User: The target is a TIGR03618 family F420-dependent PPOX class oxidoreductase from a Chloroflexota bacterium: MQTDLRPEDLADLLEQPLIGVLATRRADDTILLSPVWWEWRDGGFNVWAEAEDNGKVRHIRRDSRVSFVMANQDWPYKGLEIRADATVSTTDFYGVLRRTADRFLGTEEAEAMVASHAEGVVIRIQPGHVRGWSYEDEV

The starting minibinder is: SKSGDYEIKYTLDKEKKILYVKVESADAADLPAIAAELAEAFEENPELIKTIKVKLELTVNGITRKLGPTHIMSPAFVKGLFFNFDFEPD

Computed backbone of the complex, before any changes:
Amino acid sequence: MQTDLRPEDLADLLEQPLIGVLATRRADDTILLSPVWWEWRDGGFNVWAEAEDNGKVRHIRRDSRVSFVMANQDWPYKGLEIRADATVSTTDFYGVLRRTADRFLGTEEAEAMVASHAEGVVIRIQPGHVRGWSYEDEV
Amino acid sequence: SKSGDYEIKYTLDKEKKILYVKVESADAADLPAIAAELAEAFEENPELIKTIKVKLELTVNGITRKLGPTHIMSPAFVKGLFFNFDFEPD
């Protein structure tokens, strides 16, 4: 098993339409775990959200510390965990929405997703602490 | 398992060719069942989906999201529509 891998070493993992799990902190310090659609782009992760009062967005604006993880289910196993401070903005919301919906649903569905949203925000997660692993060398 | 504590109302505006879909639920745990019911309704009425746009108003736990009007292209689209949505209470 290869360890200490970075996102750049896991391009094939990051191209797959995998569910990611985003961890955010509630006001009482308990953790909310959210399965999300995501993209890797421009050296970080983007997760779109439909509104400012999305629960994950409210948590991040209060306490920006997040964890984010994804892994494939098929041999050889690979995964990536990020611990970082996330930010929230409207920058490129429709681009993020279109690209992620295209990856998980397909092109026609992505256009319908874009047309259905009058607004939204992007959660940006640039890697801070990274833990990547792969069993590729055992194939 | 427990489901069905939600209501879905359909209203067709024939002049605008818009189907208004209003969903009310007290619990975000209903979202998978709501998505499945919507997908089934659209699967049973494929010609309707081809000819009209859908505008969705979804109220969960007092929080309202409005989507569309847009064409619903497939049952899979409807099931995916809410995936990143979050109705976590304050």
């Amino acid at each position: 098993m290869q360890t200490d891998l970075r996102p750049e070493d896991l391009a094939d993992l990051l191209e797959q339409p995998l569910i990611g799990v985003l961890a955010t902190r509630r006001a009482d310090d308990t953790i909310l775990l959210s399965p999300v659609w995501w993209e890797w782009r421009d050296g970080g992760f983007n997760v779109w959200a439909e509104a400012e009062d999305n629960g994950k967005v409210r948590h991040i604006r209060r306490d920006s510390r997040v964890s984010f993880v994804m892994a494939n289910q098929d041999w050889p196993y690979k995964g990536l965990e990020i611990r970082a401070d996330a930010t929230v903005s409207t920058t490129d919301f429709y681009g993020v929405l279109r690209r992620t919906a295209d990856r998980f649903l397909g092109t026609e569905e992505a256009e319908a997703m874009v047309a259905s949203h009058a607004e939204g925000v992007v959660i940006r997660i640039q890697p801070g602490h990274v833990r990547g692993w792969s069993y590729e060398d055992e194939v | 398992s427990k489901s069905g504590d939600y209501e879905i109302k359909y209203t067709l505006d024939k002049e605008k060719k818009i189907l208004y879909v209003k969903v009310e639920s007290a619990d975000a745990a209903d979202l998978p069942a709501i998505a499945a019911e919507l997908a089934e309704a659209f699967e049973e009425n494929p010609e309707l989906i081809k000819t009209i746009k859908v505008k969705l108003e979804l109220t969960v736990n007092g929080i309202t999201r409005k989507l569309g009007p847009t064409h619903i292209m497939s049952p899979a689209f409807v099931k995916g529509l809410f995936f990143n949505f979050d109705f976590e209470p304050d």

Where does it sit?

Model: Binder strand 4 lies by target E50, D53 and H117, and helix 2 covers target W37 and M113. The binder's tail runs past target W48 toward a basic patch around R26, K56 and R58. All structures here are computed, and so is every verdict on whether a mutation strengthens, weakens or maintains binding. Each variant is compared with the reference, the best design so far.

User: What does L67I+L81R+D90E do to the binder?

Model: It is predicted to destabilize the complex severely, and no reliable pose emerges. In the reference, L67 rests on target S116 and H117, L81 grazes target M113, and D90 pairs with target R58. Arginine may suit those greasy surroundings badly, but the mutations cannot be separated.

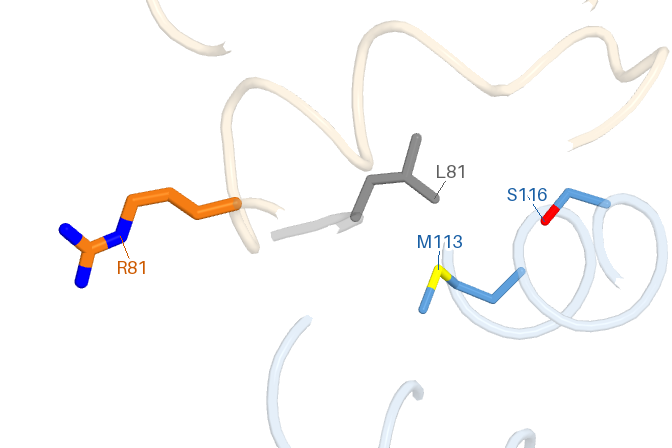
L81R is overlaid on the reference pose near target M113 and S116, with the old side chain gray, the new one orange and target residues blue. The close-ups each come from a single predicted structure, whose polar contacts are dashed; the discussion ignores those that don't recur across predictions.

User: And R65K+F83V+F85L?

Model: This is a better predicted binder and becomes the reference. K65 keeps the salt bridge to target E50 and trades the one to D53 for a hydrogen bond to its backbone. V83 gives up target I19, P35 and V36, touching W37 and W48, while L85 retains only target E50. Smaller side chains may fit more easily, though none can be credited individually.

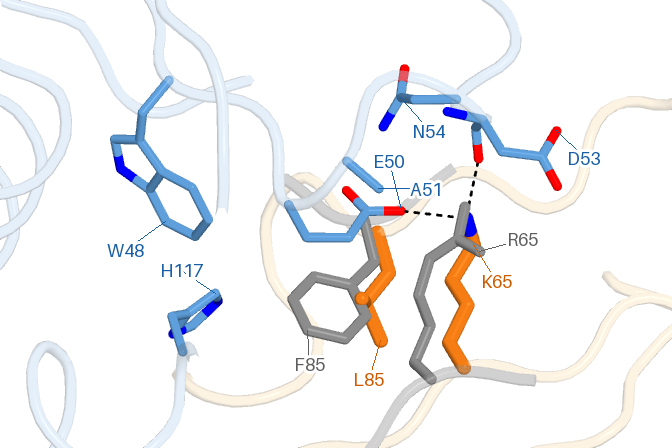
R65K and F85L are shown with target W48, E50 and D53.

User: What about D5N+M73Q+E88D?

Model: Predicted binding is essentially unchanged, so the reference stays. Position 5 makes no lasting contact, and Q73 loses methionine's packing on target A112. In the tail, D88 keeps the salt bridge to target R26 and adds a hydrogen bond to H59.

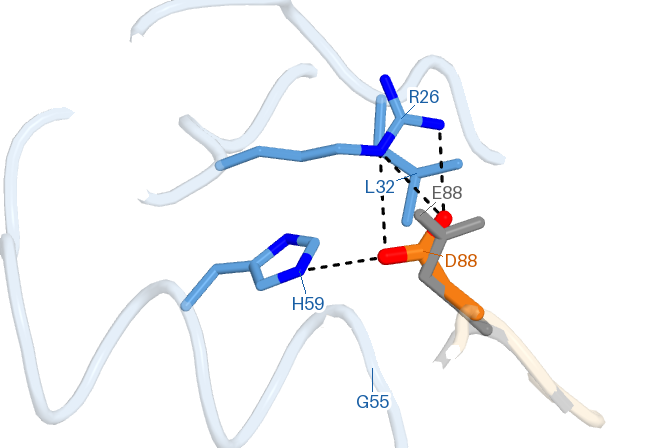
E88D is shown with target R26, L32, G55 and H59.

User: And just D5N+E88D?

Model: The pair is expected to help and is carried forward. D88 again engages target R26 and H59, and binder D90 shifts from its bridge with target R58 toward R26 and A27. Since N5 stays off the interface, the shorter acid is the likelier cause. The comparison also suggests that M73Q cancels the gain, perhaps by removing hydrophobic contact.

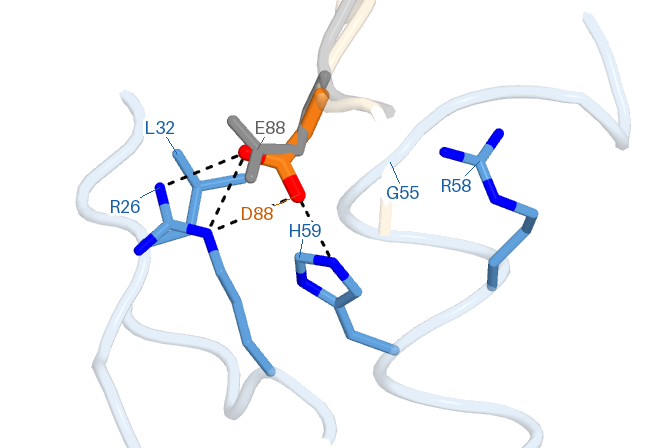
E88D is shown with target R26, R58 and H59.

User: How does G80L+L85K+D90Q fare?

Model: It is a far poorer predicted binder. L80 in helix 2 reaches target L105 and K85 hydrogen-bonds to target H117, but Q90 loses aspartate's salt bridge to target R62 and its bond to the A27 backbone. Binder L81 also leaves target M113. Lost charge or a crowded helix could outweigh the new contacts.

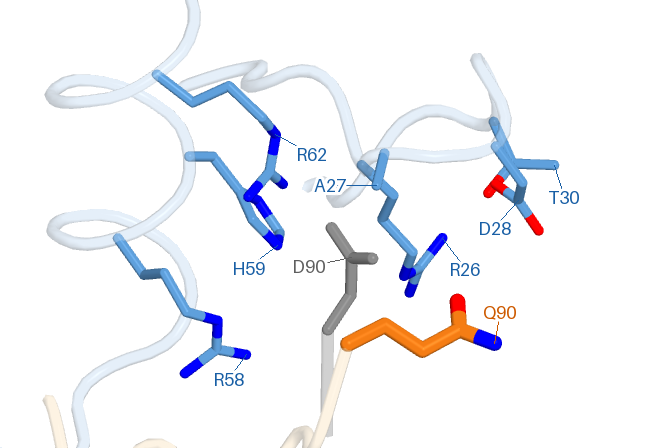
D90Q is shown with target R26, A27 and R62.

User: What happens with K65S+F77Y+L85D?

Model: These are expected to hurt badly, leaving no trustworthy pose. Serine cannot replace K65's salt bridge to target E50, and D85 would put an acid beside that same glutamate. Tyrosine adds a hydroxyl where F77 nestles against target A112 and M113. Any of them could contribute.

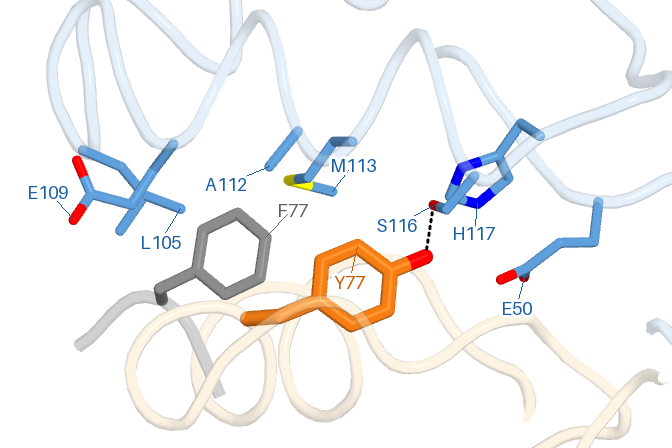
F77Y is shown with target E109, A112 and M113.

User: And G80A+N84P+L85F?

Model: The variant is predicted to destabilize the complex greatly. A80 touches target L105 and F85 still lies on target E50. In the loop, P84 loses asparagine's hydrogen bonds to target W37, W48, N54 and K56. Proline has neither a side-chain amide nor a backbone NH, making it the main suspect.

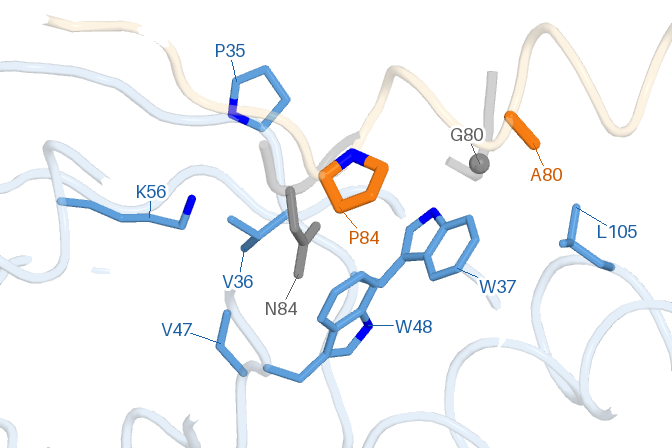
N84P and G80A are shown with target W37, W48, K56 and L105.

User: What about L67E+D90V?

Model: Predicted binding is much poorer. E67 swaps packing on target H117 for a hydrogen bond. V90 rests on target R26 and A27 but loses the hydrogen bonds and the R62 salt bridge. A hydrophobic tail end probably suits this basic patch poorly, though E67 may share the blame.

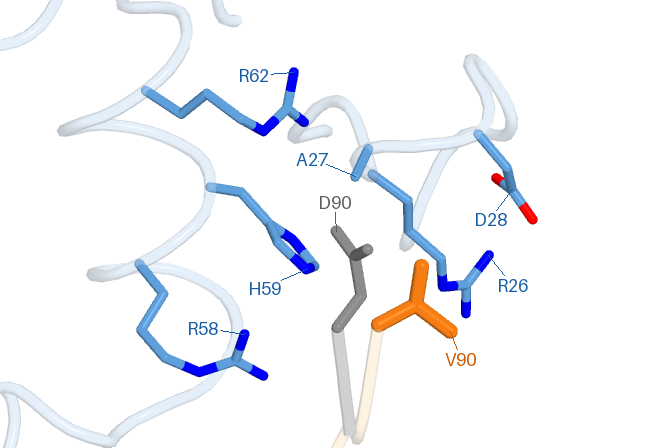
D90V is shown with target R26, A27 and R62.

User: And N84S+L85I?

Model: They are expected to hurt considerably. S84 keeps the bonds to target W48, N54 and K56 but no longer reaches V36 or W37. I85 packs on target E50 as leucine does. Serine may be too short, or branched isoleucine may strain the loop.

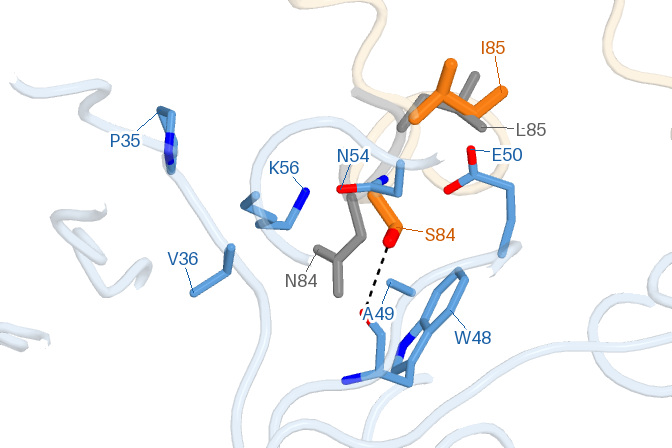
N84S and L85I are shown with target V36, W48 and E50.

User: What does G68S+L81A+D90E give?

Model: A far poorer predicted binder, with no dependable pose. G68 bonds backbone to backbone with target S116, an arrangement a side chain might disturb. Alanine would shrink L81's contact with target M113, and glutamate keeps the charge at 90 but changes its reach. Their separate effects are unknown.

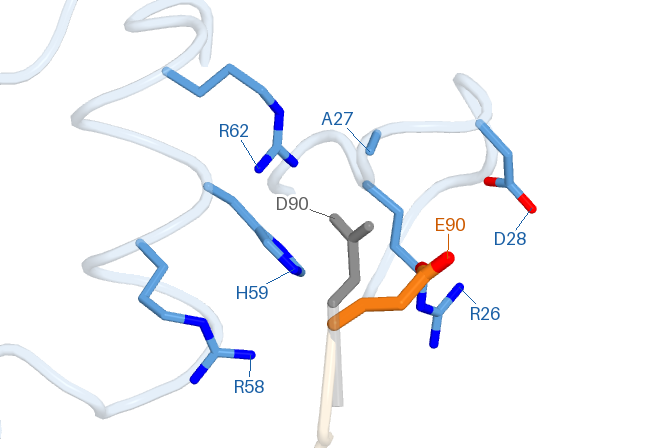
D90E is shown with target R26, R58 and R62.

User: What about V83P alone?

Model: It is predicted to destabilize the complex sharply. Valine packs on target W37, whereas proline only brushes P35. Binder T70 and M73 also lose contacts with the target helix spanning E108 to A112, suggesting that proline distorts helix 2 and shifts the binder.

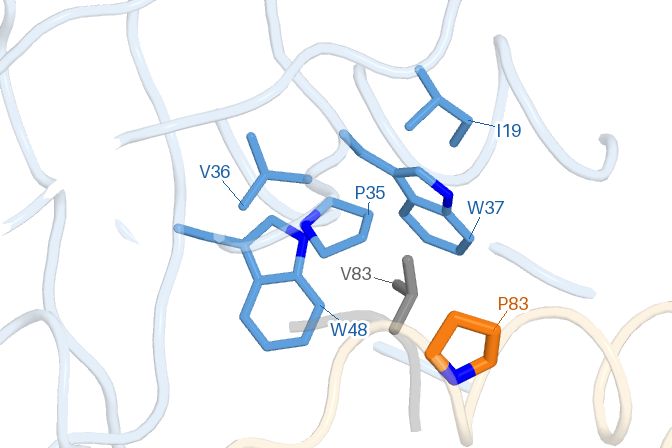
V83P is shown with target P35 and W37.

User: And L85Q+D88Y?

Model: This is expected to hurt greatly, and the pose becomes uncertain. Q85 puts a polar group where leucine lies on target E50. Tyrosine replaces the compact acid that engages target R26 and H59, so lost charge and added bulk are plausible causes.

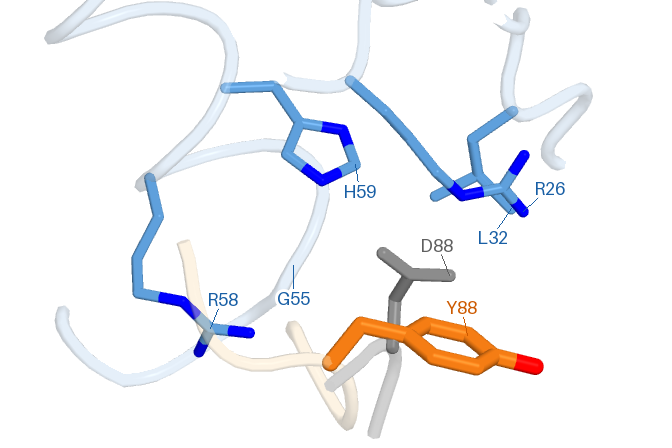
D88Y is overlaid on the reference pose near target R26, L32 and H59.

User: How about L67Y+L85S+D90F?

Model: It is a much poorer predicted binder. Y67 and S85 both hydrogen-bond to target E50, but F90, while keeping its backbone bonds, loses target R26, A27 and R62. Binder T70 and M73 lose contacts too. The added hydrogen bonds apparently do not compensate.

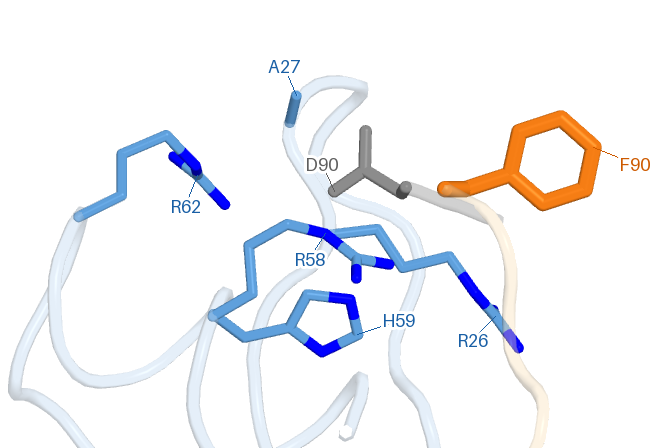
D90F is shown with target R26, A27 and R62.

User: What does N84Q do?

Model: It is expected to hurt. Glutamine preserves the bonds to the target W37 and W48 backbones and adds packing on W37, but the backbone bond to target N54 disappears. The extra methylene may nudge the loop out of place.

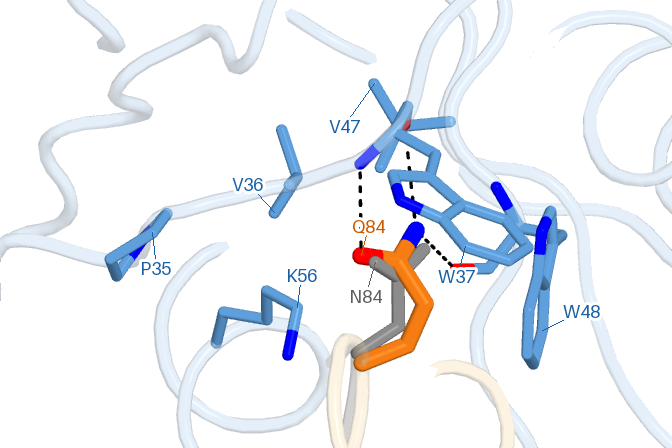
N84Q is shown with target V36, W37, W48 and K56.

User: And I63K?

Model: It is predicted to stabilize the complex and joins the reference. Isoleucine on strand 4 hardly reaches target D53, whereas lysine packs against it and forms a salt bridge. That pairing seems to outweigh the like charge of nearby target R58. Binder K50 also regains a bridge to target E108.

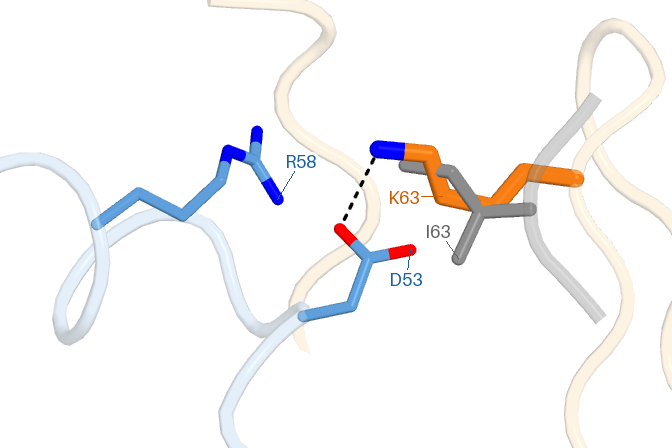
I63K is shown with target D53 and R58.

User: What about S74H?

Model: It is predicted to destabilize the complex strongly, with no convincing pose. This loop serine only skims target E109, so its contacts do not explain the loss. Histidine may be too bulky there.

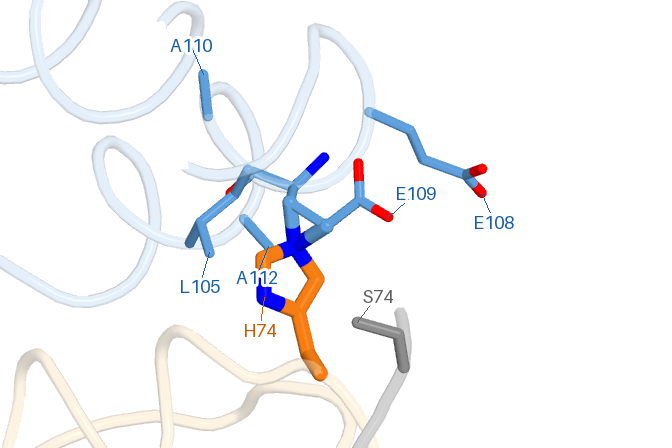
S74H is shown with target E108, E109 and A112.

User: And K63H+M73K+F77H?

Model: This is a poorer predicted binder. H63 reduces the salt bridge with target D53 to a hydrogen bond, and K73 loses packing on target E109. H77 also leaves E109, while hydrogen-bonding to target A112 and S116. Weaker charge pairing and less hydrophobic cover could both matter.

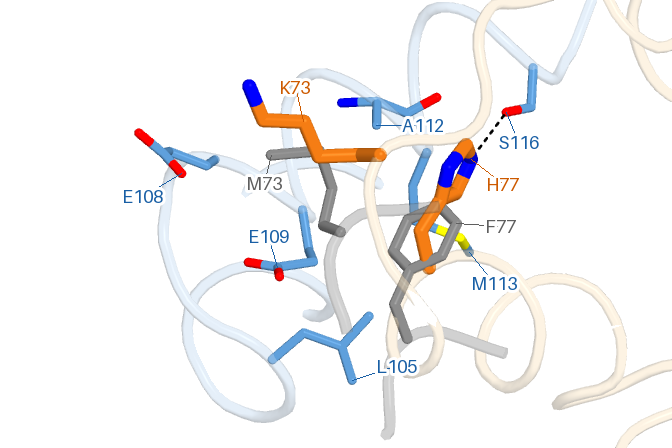
F77H and M73K are shown with target E109, A112, M113 and S116.

User: Which design comes out best?

Model: The one carrying R65K+F83V+F85L, D5N+E88D and I63K. It is a far better predicted binder than the start, with a confidently modelled interface: SKSGNYEIKYTLDKEKKILYVKVESADAADLPAIAAELAEAFEENPELIKTIKVKLELTVNGKTKKLGPTHIMSPAFVKGLFVNLDFDPD

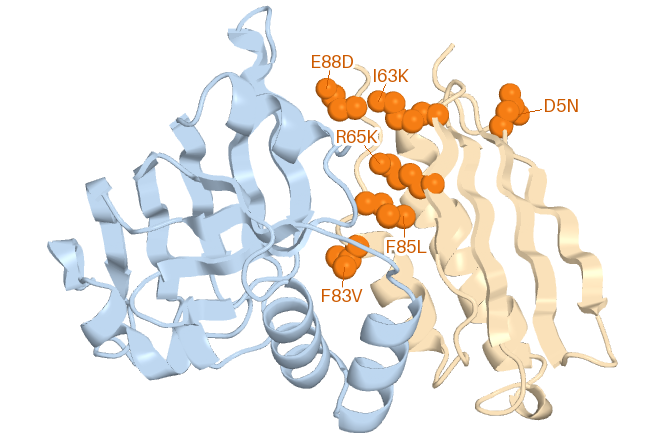
The final complex shows the target in pale blue, the binder in pale orange and the changed side chains as orange spheres.

User: So what does this target want from a binder?

Model: The predictions favor matched charges: lysines at binder 63 and 65 facing target D53 and E50, and aspartates at 86, 88 and 90 facing target K56, R26 and R62. They favor asparagine at 84, bonding to the target backbone at W37 and W48, where even glutamine falls short. Hydrophobic M73, F77 and L81 cover the target helix around A112 and M113, while L67, V83 and L85 rest on target H117, W37 and E50.

The predictions argue against proline at 83 and histidine at 74. Less certainly, since those mutations come in groups, they disfavor uncharged residues at 88 or 90, polar replacements at the hydrophobic positions, and enlarging G68 or G80.